The target is integration host factor subunit alpha from Nitrospirota.

Target sequence: MRKMDLANEVFEKTGISKKEASDIVEIILNTLKDTLHAGETVKIAGFGNFVVRSKKLRKGRNPKTGEEIDIAPRRVITFRPSQVFKSYVNQAAVSGTQEGSSQSQSPAV

Starting nanobody, numbered sequentially along the chain: QLQLVESGGGLVQAGGSMRLSCAASRNIFLLAMGWHRQAPGKQRELVAKIVIVVETYADSVKGRFTISRDNTKNTVYLQMNSLKVEDTAVYYCAAWDFRSREDYWGQGTQVTVSS

This is the structural model for those sequences.
Amino acid sequence: MRKMDLANEVFEKTGISKKEASDIVEIILNTLKDTLHAGETVKIAGFGNFVVRSKKLRKGRNPKTGEEIDIAPRRVITFRPSQVFKSYVNQAAVSGTQEGSSQSQSPAV
Amino acid sequence: QLQLVESGGGLVQAGGSMRLSCAASRNIFLLAMGWHRQAPGKQRELVAKIVIVVETYADSVKGRFTISRDNTKNTVYLQMNSLKVEDTAVYYCAAWDFRSREDYWGQGTQVTVSS
Repeated sequence: MRKMDLANEVFEKTGISKKEASDIVEIILNTLKDTLHAGETVKIAGFGNFVVRSKKLRKGRNPKTGEEIDIAPRRVITFRPSQVFKSYVNQAAVSGTQEGSSQSQSPAV
Repeated sequence: QLQLVESGGGLVQAGGSMRLSCAASRNIFLLAMGWHRQAPGKQRELVAKIVIVVETYADSVKGRFTISRDNTKNTVYLQMNSLKVEDTAVYYCAAWDFRSREDYWGQGTQVTVSS
């Protein structure tokens, strides 16, 4: 699924213009990027959290020479799905194999 | 032009809960919406904002406050749980229109948390 596919889905589901649908997708993605660039957590209800974590300076080894080198600090982005999202992903596995259960169940949070 | 009307404020005991509402006079679909607060003698601070589906929160309210929106009612909510005396402030609804680059403010609603 590409960015253009998201914009088309917004257009089809809401009936707004294709331009407006594209603008919405761009606003969401840019807000995500700008918020994470500032080091702040992005929360999307029923979907999950994007969290920025800092990796500290550490020692590594040059694989060609064997020399010890510094690996620079960096920031990484971690996605943490919501319980609703996890349950949704597991419905296909549970729905295909359920034996007499009325509803799929998720593990405790 | 956009009008914002806050409601739901009042007096509440510490540890209690309260929900603020902000009704907009037109469609909020392409607006960034948020809540700010100003305690006596303090600067106005951002509490929470929602940009379409993206929520962000001040550190002081994370885990206690939840912003949400209902596009069909043109309304944004702030659910405030586990309230503390330091949450006492005038709460303002704010909106920002991405197309016109204009911001709009409500009149504010008083929230008072008693110990």

Every structure described here, and every gain, loss or lack of change in binding, is a computational estimate rather than a measurement.

Round 1 is V53F, in the binder's CDR2 loop, where Val53 rests against Ile44 on a target strand. In a word, the prediction for V53F is worse. The variant has no reliable placement on the target, so the phenylalanine's contacts are unknown. An aromatic ring may be too bulky for a spot that suits a short, branched side chain. The starting design remains the parent sequence, the best so far and the base for the next replacement.

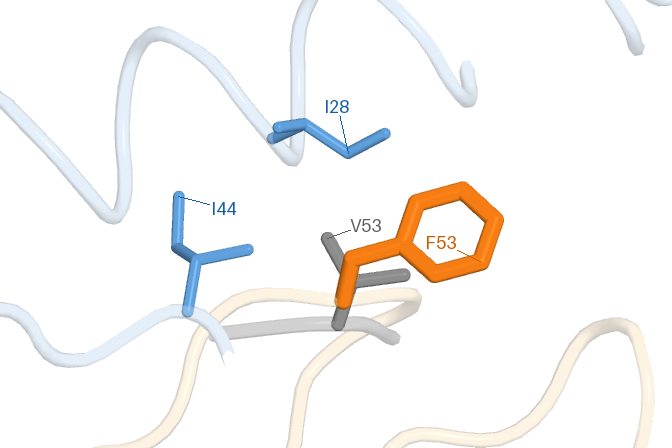
V53F beside target Ile28 and Ile44, with the old side chain in gray, the new one in orange and the target's residues in blue. Only one of the repeated predictions is pictured each time, with dashes for its possible hydrogen bonds; only those that persist from model to model count as bonds in the text.

Round 2 makes the replacement V51L, also in CDR2. Binder Val51 touches Thr31 on a target helix. So, V51L versus the parent sequence: the variant is predicted to bind more weakly. Its bound arrangement is uncertain. Leucine keeps the hydrophobic character but is longer and branches farther from the backbone, which suggests that the fit near Thr31 depends on size and shape. Val51 stays.

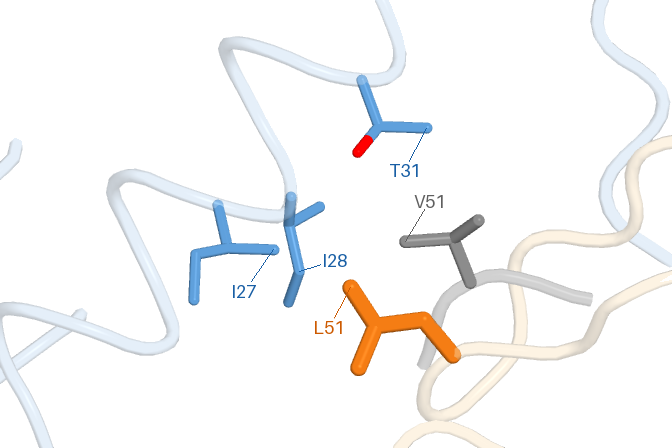
V51L with target Ile27, Ile28 and Thr31.

Round 3 is E55F. Glu55, in CDR2, lies against target Lys43, and their backbones share a hydrogen bond. For mutant E55F, predicted target binding is diminished. No dependable complex emerges. Phenylalanine could make the same backbone bond in principle, so the loss may come from trading a flexible, negative side chain beside a lysine for a rigid, neutral ring. Glu55 is retained.

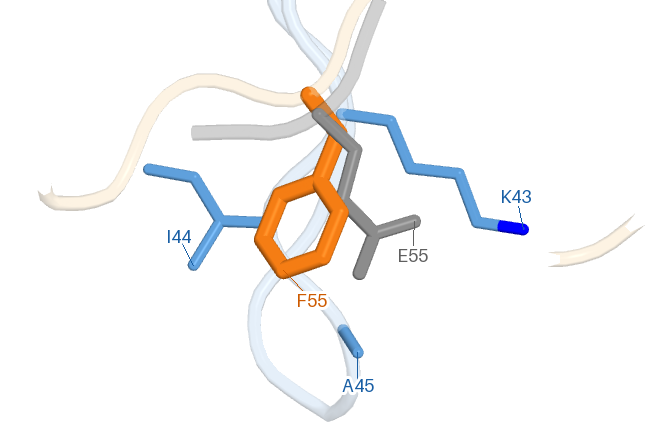
E55F laid onto the parent's pose, with target Lys43, Ile44 and Ala45.

Round 4 moves to CDR1 with F29Y. Binder Phe29 makes hydrophobic contact with target Ile16 and Ile24. In the F29Y variant, the modelled association with the target is about as strong as in the parent sequence. Tyr29 only grazes Ile16. Since thinner contact costs nothing evident, the ring at this position probably contributes little. The replacement is not carried forward.

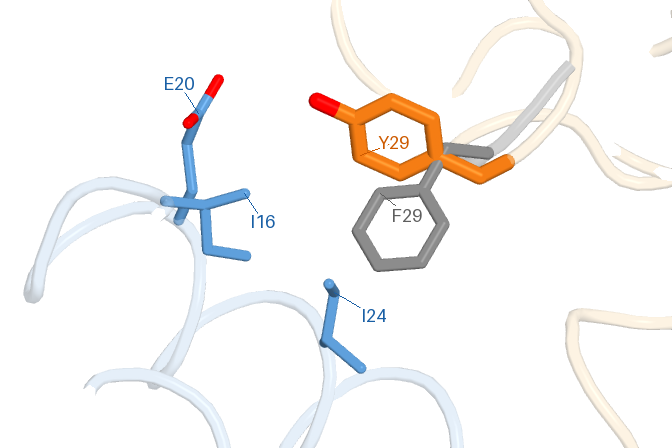
F29Y near target Ile16, Glu20 and Ile24.

Round 5 is E55Y, again replacing the glutamate that contacts target Lys43 and pairs with its backbone. The predicted affinity flag for E55Y reads down. The variant cannot be placed with confidence. Tyrosine adds a polar hydroxyl to the ring tried in round 3, but that apparently does not make up for glutamate's charge or flexibility. The parent sequence is unchanged.

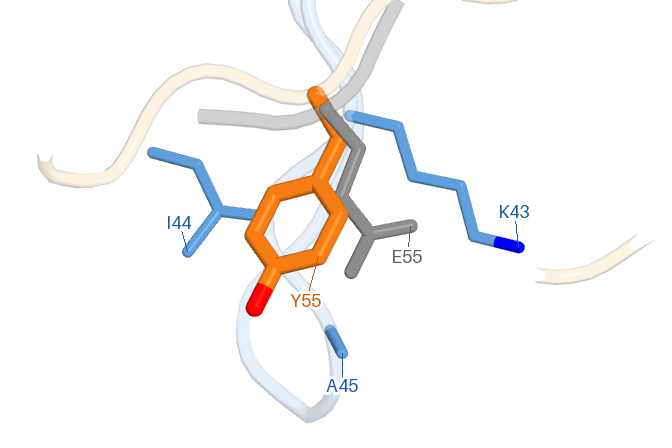
E55Y superimposed on the parent's pose, beside target Lys43, Ile44 and Ala45.

Round 6 brings F98H, in CDR3, where binder Phe98 leans on Ile27 of the target helix. Taken alone, the F98H variant is expected to bind the target more tightly than the parent sequence. His98 touches the same Ile27, so the contacts do not explain the gain. One possibility is that a smaller, more polar ring lets the loop settle more favorably. F98H is carried forward into the parent sequence.

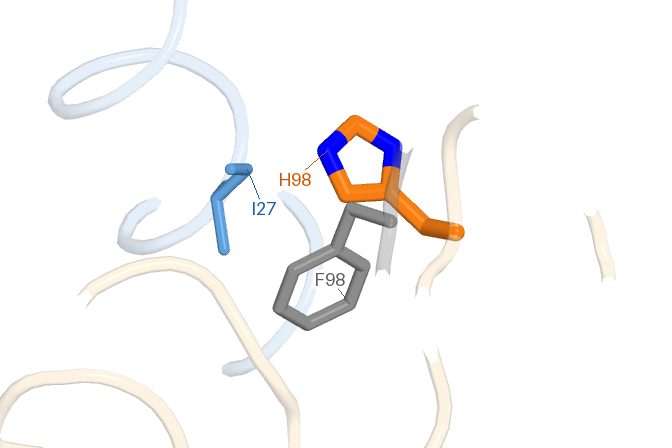
F98H next to target Ile27.

Round 7 tests V53M on the new parent, whose Val53 still meets target Ile44. Summed up briefly, the forecast for V53M is far worse. There is no trustworthy geometry to inspect. Methionine is flexible where phenylalanine is rigid, yet both lose ground here. Both are larger than valine and lack its branch at the beta carbon, so compactness or that early branch may be what matters. Val53 stays.

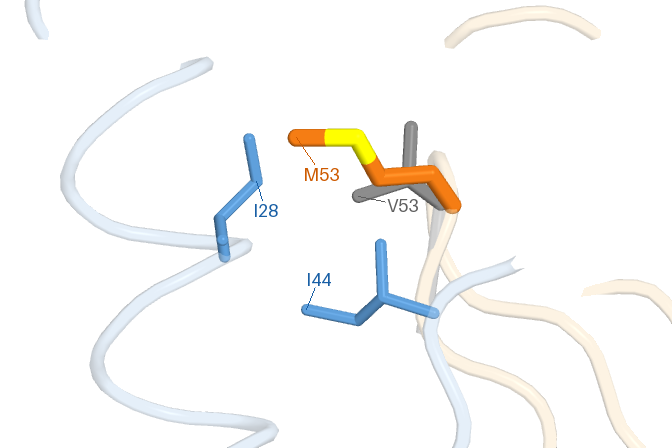
V53M laid onto the parent's pose, with target Ile28 and Ile44.

Round 8 is H98M, replacing the CDR3 histidine that contacts target Ile27. Set against the parent sequence, the H98M variant is computed to bind far more weakly. Its position on the target is unresolved. Methionine would ordinarily be a reasonable partner for isoleucine, so hydrophobicity alone seems not to govern this site, and a compact ring may support the loop better than a flexible chain. His98 is kept.

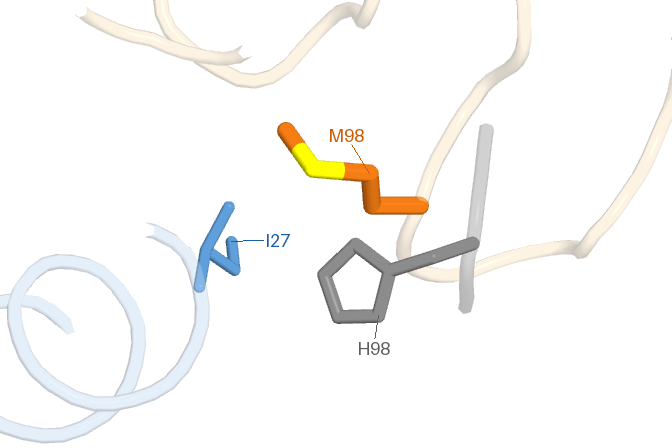
H98M overlaid on the parent's pose, beside target Ile27.

Round 9 makes V51I, at the CDR2 valine that sits against target Thr31. For mutant V51I, modelled binding to the target is sharply diminished. The new contacts cannot be assigned reliably. Isoleucine preserves valine's beta branch and adds just one carbon. Together with the leucine result, this points to a space with little room for anything larger than valine, which remains in place.

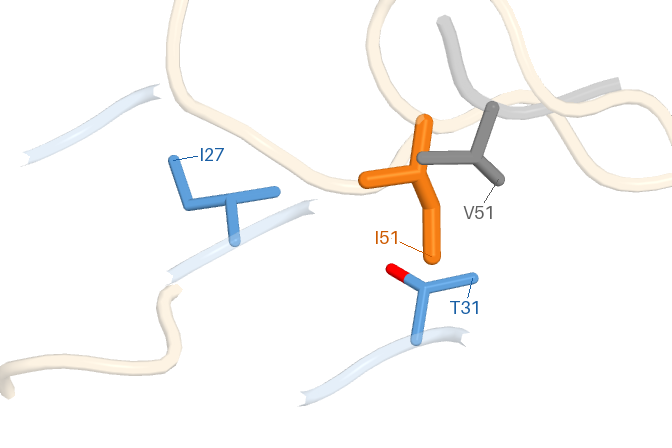
V51I with target Ile27 and Thr31.

Round 10 is R99N, in CDR3. In the current parent, binder Arg99 forms a salt bridge with Asp23 on the target helix. In the R99N variant, the predicted hold on the target is far weaker than in the parent sequence. No convincing bound structure results. Asparagine is shorter and uncharged, so losing the attraction to Asp23 is a likely cause. The replacement is dropped.

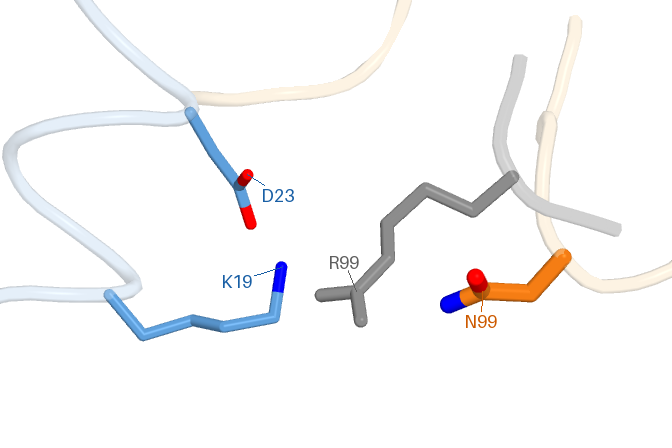
R99N laid onto the parent's pose, with target Lys19 and Asp23.

Round 11 tries R99S, at the same arginine that pairs with target Asp23. The computed affinity flag for R99S is down, by a wide margin. The binding mode is again uncertain. Serine, like asparagine, can form hydrogen bonds, so polarity alone appears to be no substitute for arginine's reach and positive charge. Arg99 stays.

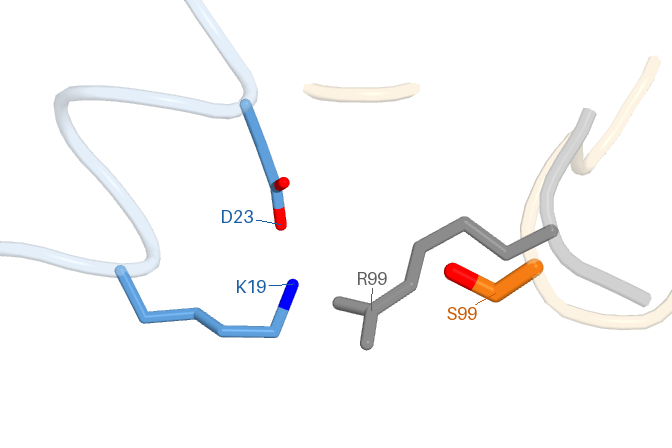
R99S superimposed on the parent's pose, near target Lys19 and Asp23.

Round 12 is V54T, in CDR2. Binder Val54 now touches Thr31 on the target helix and Val42 on the strand. Taken alone, the V54T variant is predicted to bind much less tightly than the parent sequence. It yields no dependable set of contacts. Threonine has nearly valine's shape, with a hydroxyl in place of a methyl, so the probable penalty is a polar group in a largely nonpolar space. The parent sequence stands.

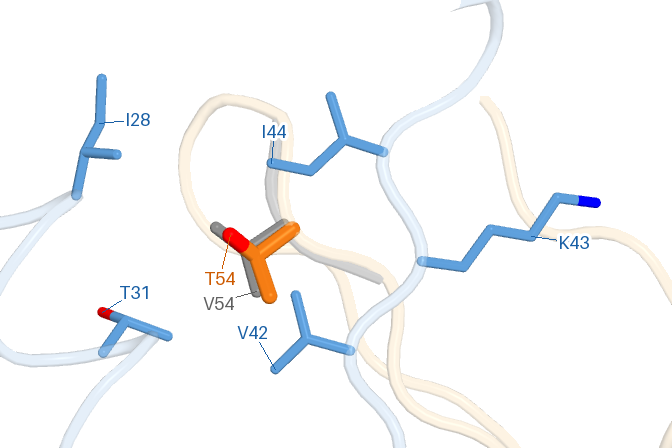
V54T laid onto the parent's pose, among target Ile28, Thr31, Val42, Lys43 and Ile44.

Round 13 repeats E55Y, this time with His98 in the binder. Glu55 still lies along target Lys43, with their backbones hydrogen bonded. In two words, the prediction for E55Y is far worse. Once more the complex is poorly defined. Aromatic replacements here lose both before and after the CDR3 change, which suggests a local preference for glutamate beside the lysine. Glu55 is retained.

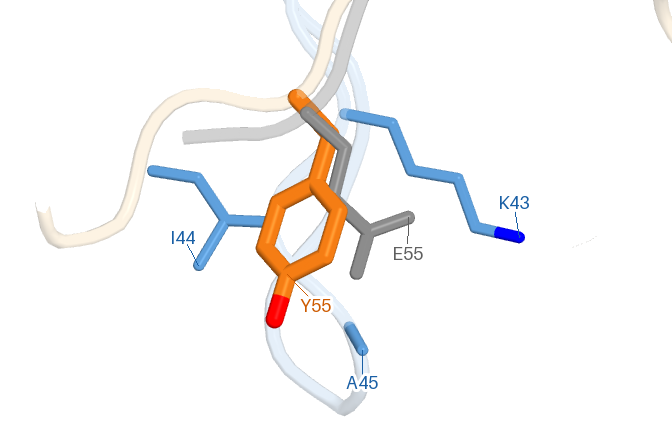
E55Y overlaid on the pose of the His98 parent, with target Lys43, Ile44 and Ala45.

Round 14 is V54L, at the binder valine that spans target Thr31 and Val42. So, V54L versus the parent sequence: the variant is predicted to bind more tightly. Leu54 keeps those partners and also reaches target Ile28, Leu32 and Ile44. Elsewhere, binder Leu30 gains contact with target Ile27, and binder Thr56 with target Val42. The longer hydrocarbon side chain probably fills the groove between helix and strand more completely and seats the neighboring residues closer. V54L joins F98H in the parent sequence.

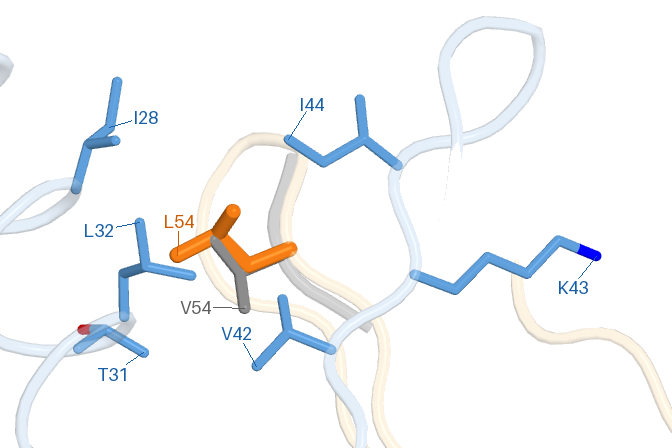
V54L among target Ile28, Thr31, Leu32, Val42, Lys43 and Ile44.

Round 15 makes T56H, in CDR2, where Thr56 now rests on target Val42. For mutant T56H, computed target binding is diminished. His56 lies against Glu40 in a target loop, hydrogen bonds to it, and also bonds to the backbone of target Thr41. These polar contacts may gain little because they compete with water, while the contact with Val42 is given up. Added hydrogen bonds do not guarantee a better design, and Thr56 stays.

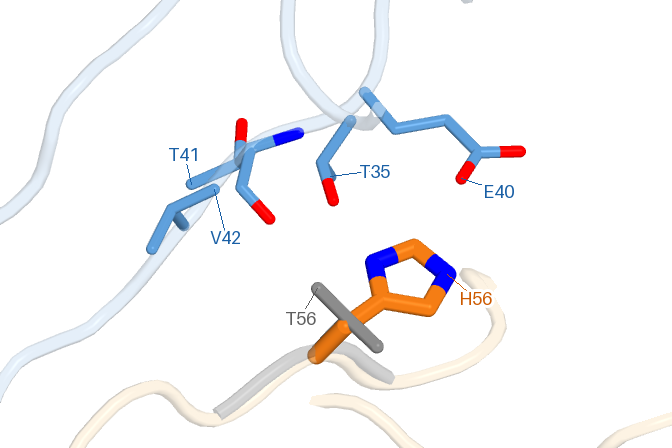
T56H with target Thr35, Glu40, Thr41 and Val42.

Round 16 is L54Q. Binder Leu54 is nestled among target Ile28, Thr31, Leu32, Val42 and Ile44. In the L54Q variant, the association with the target is expected to be far weaker than in the parent sequence. No credible placement is found. Glutamine has enough reach, but its amide is costly to bury without hydrogen bond partners. As with threonine, polarity seems to be the problem in this groove. Leu54 is kept.

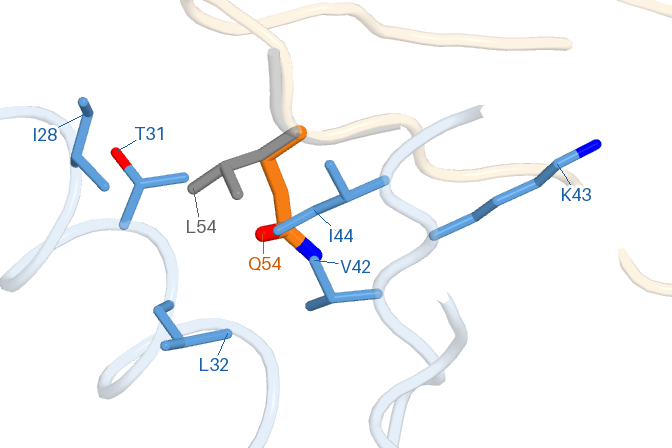
L54Q laid onto the parent's pose, among target Ile28, Thr31, Leu32, Val42, Lys43 and Ile44.

Round 17 returns to CDR1 with F29L. In this parent, binder Phe29 contacts only target Ile24. The predicted affinity flag for F29L reads up. Leu29 merely brushes Ile24, while its neighbor Leu30 gains contact with target Asp23. The benefit is probably indirect: removing the ring may let the loop settle against the helix, which would also fit the neutral result for tyrosine, where the ring remains. F29L enters the parent sequence.

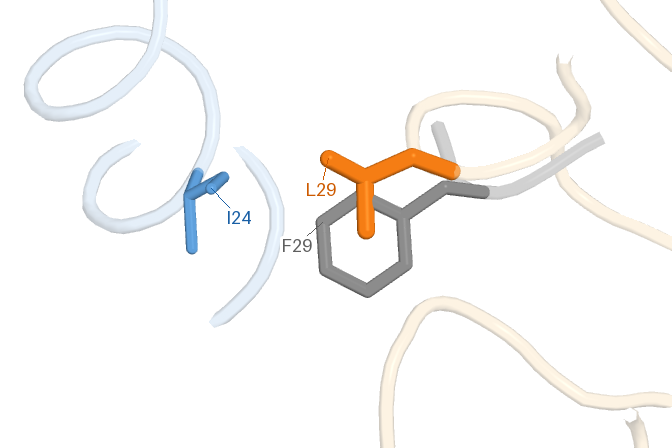
F29L beside target Ile24.

Round 18 is I52L, in CDR2. Binder Ile52 covers a hydrophobic patch of the target helix formed by Ile24, Ile27 and Ile28. Taken alone, the I52L variant is modelled as binding far less tightly than the parent sequence. Its bound geometry is too uncertain to interpret. The two side chains are isomers, so the loss likely reflects the position of the branch, which affects both the fit to the patch and the preferred backbone shape. Ile52 stays.

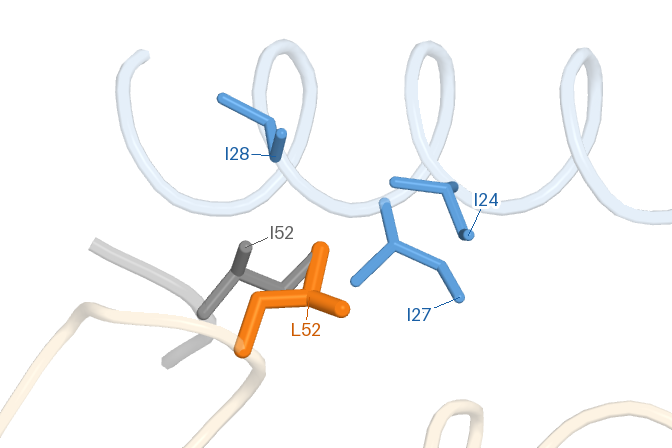
I52L with target Ile24, Ile27 and Ile28.

The best design overall is F29L/V54L/F98H. It is predicted to bind far better than the starting nanobody, and its interface is modelled with moderate confidence.

Final sequence: QLQLVESGGGLVQAGGSMRLSCAASRNILLLAMGWHRQAPGKQRELVAKIVIVLETYADSVKGRFTISRDNTKNTVYLQMNSLKVEDTAVYYCAAWDHRSREDYWGQGTQVTVSS

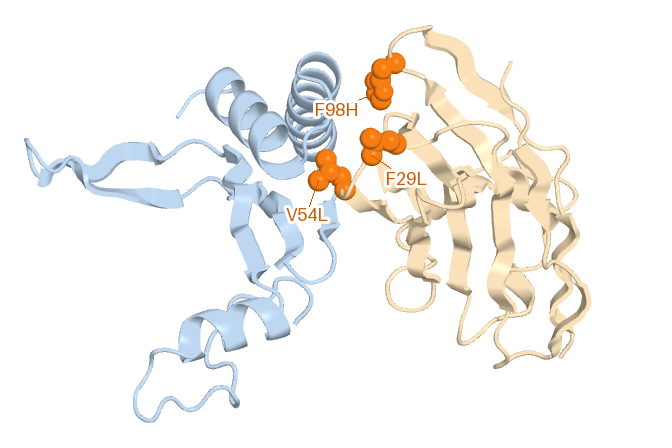
The whole final complex, with the target in pale blue, the binder in pale orange and the side chains changed by F29L/V54L/F98H as orange spheres.

The predictions favor a binder whose CDR2 fits closely across the target's hydrophobic helix face and the adjoining strand. Binder Leu54 is central, reaching target Ile28, Thr31, Leu32, Val42 and Ile44, and it does better than the shorter valine. Around it, the preferred side chains are nonpolar and beta-branched: binder Val51 against target Thr31, Ile52 against the Ile24, Ile27 and Ile28 patch, and Val53 against Ile44. Along the strand, binder Glu55 pairs with the backbone of target Lys43, and the small Thr56 rests on target Val42.

In CDR1, binder Leu30, which is never varied, carries the contact with target Asp23, Ile24 and Ile27, and leucine is favored over an aromatic ring at position 29. In CDR3, histidine is the best residue tried at 98, and arginine is strongly preferred to short, neutral side chains at 99. Neither is among the final model's main contacts, so their roles there are less certain.

The predictions argue against polar side chains at binder position 54, extra bulk at 51 or 53, leucine at 52, aromatic rings at 55, methionine at 98, and trading the nonpolar contact at 56 for histidine's hydrogen bonds. Above all, they favor matching the shape of each hydrophobic side chain to its site, since even exchanges among valine, leucine and isoleucine can shift the expected binding a long way.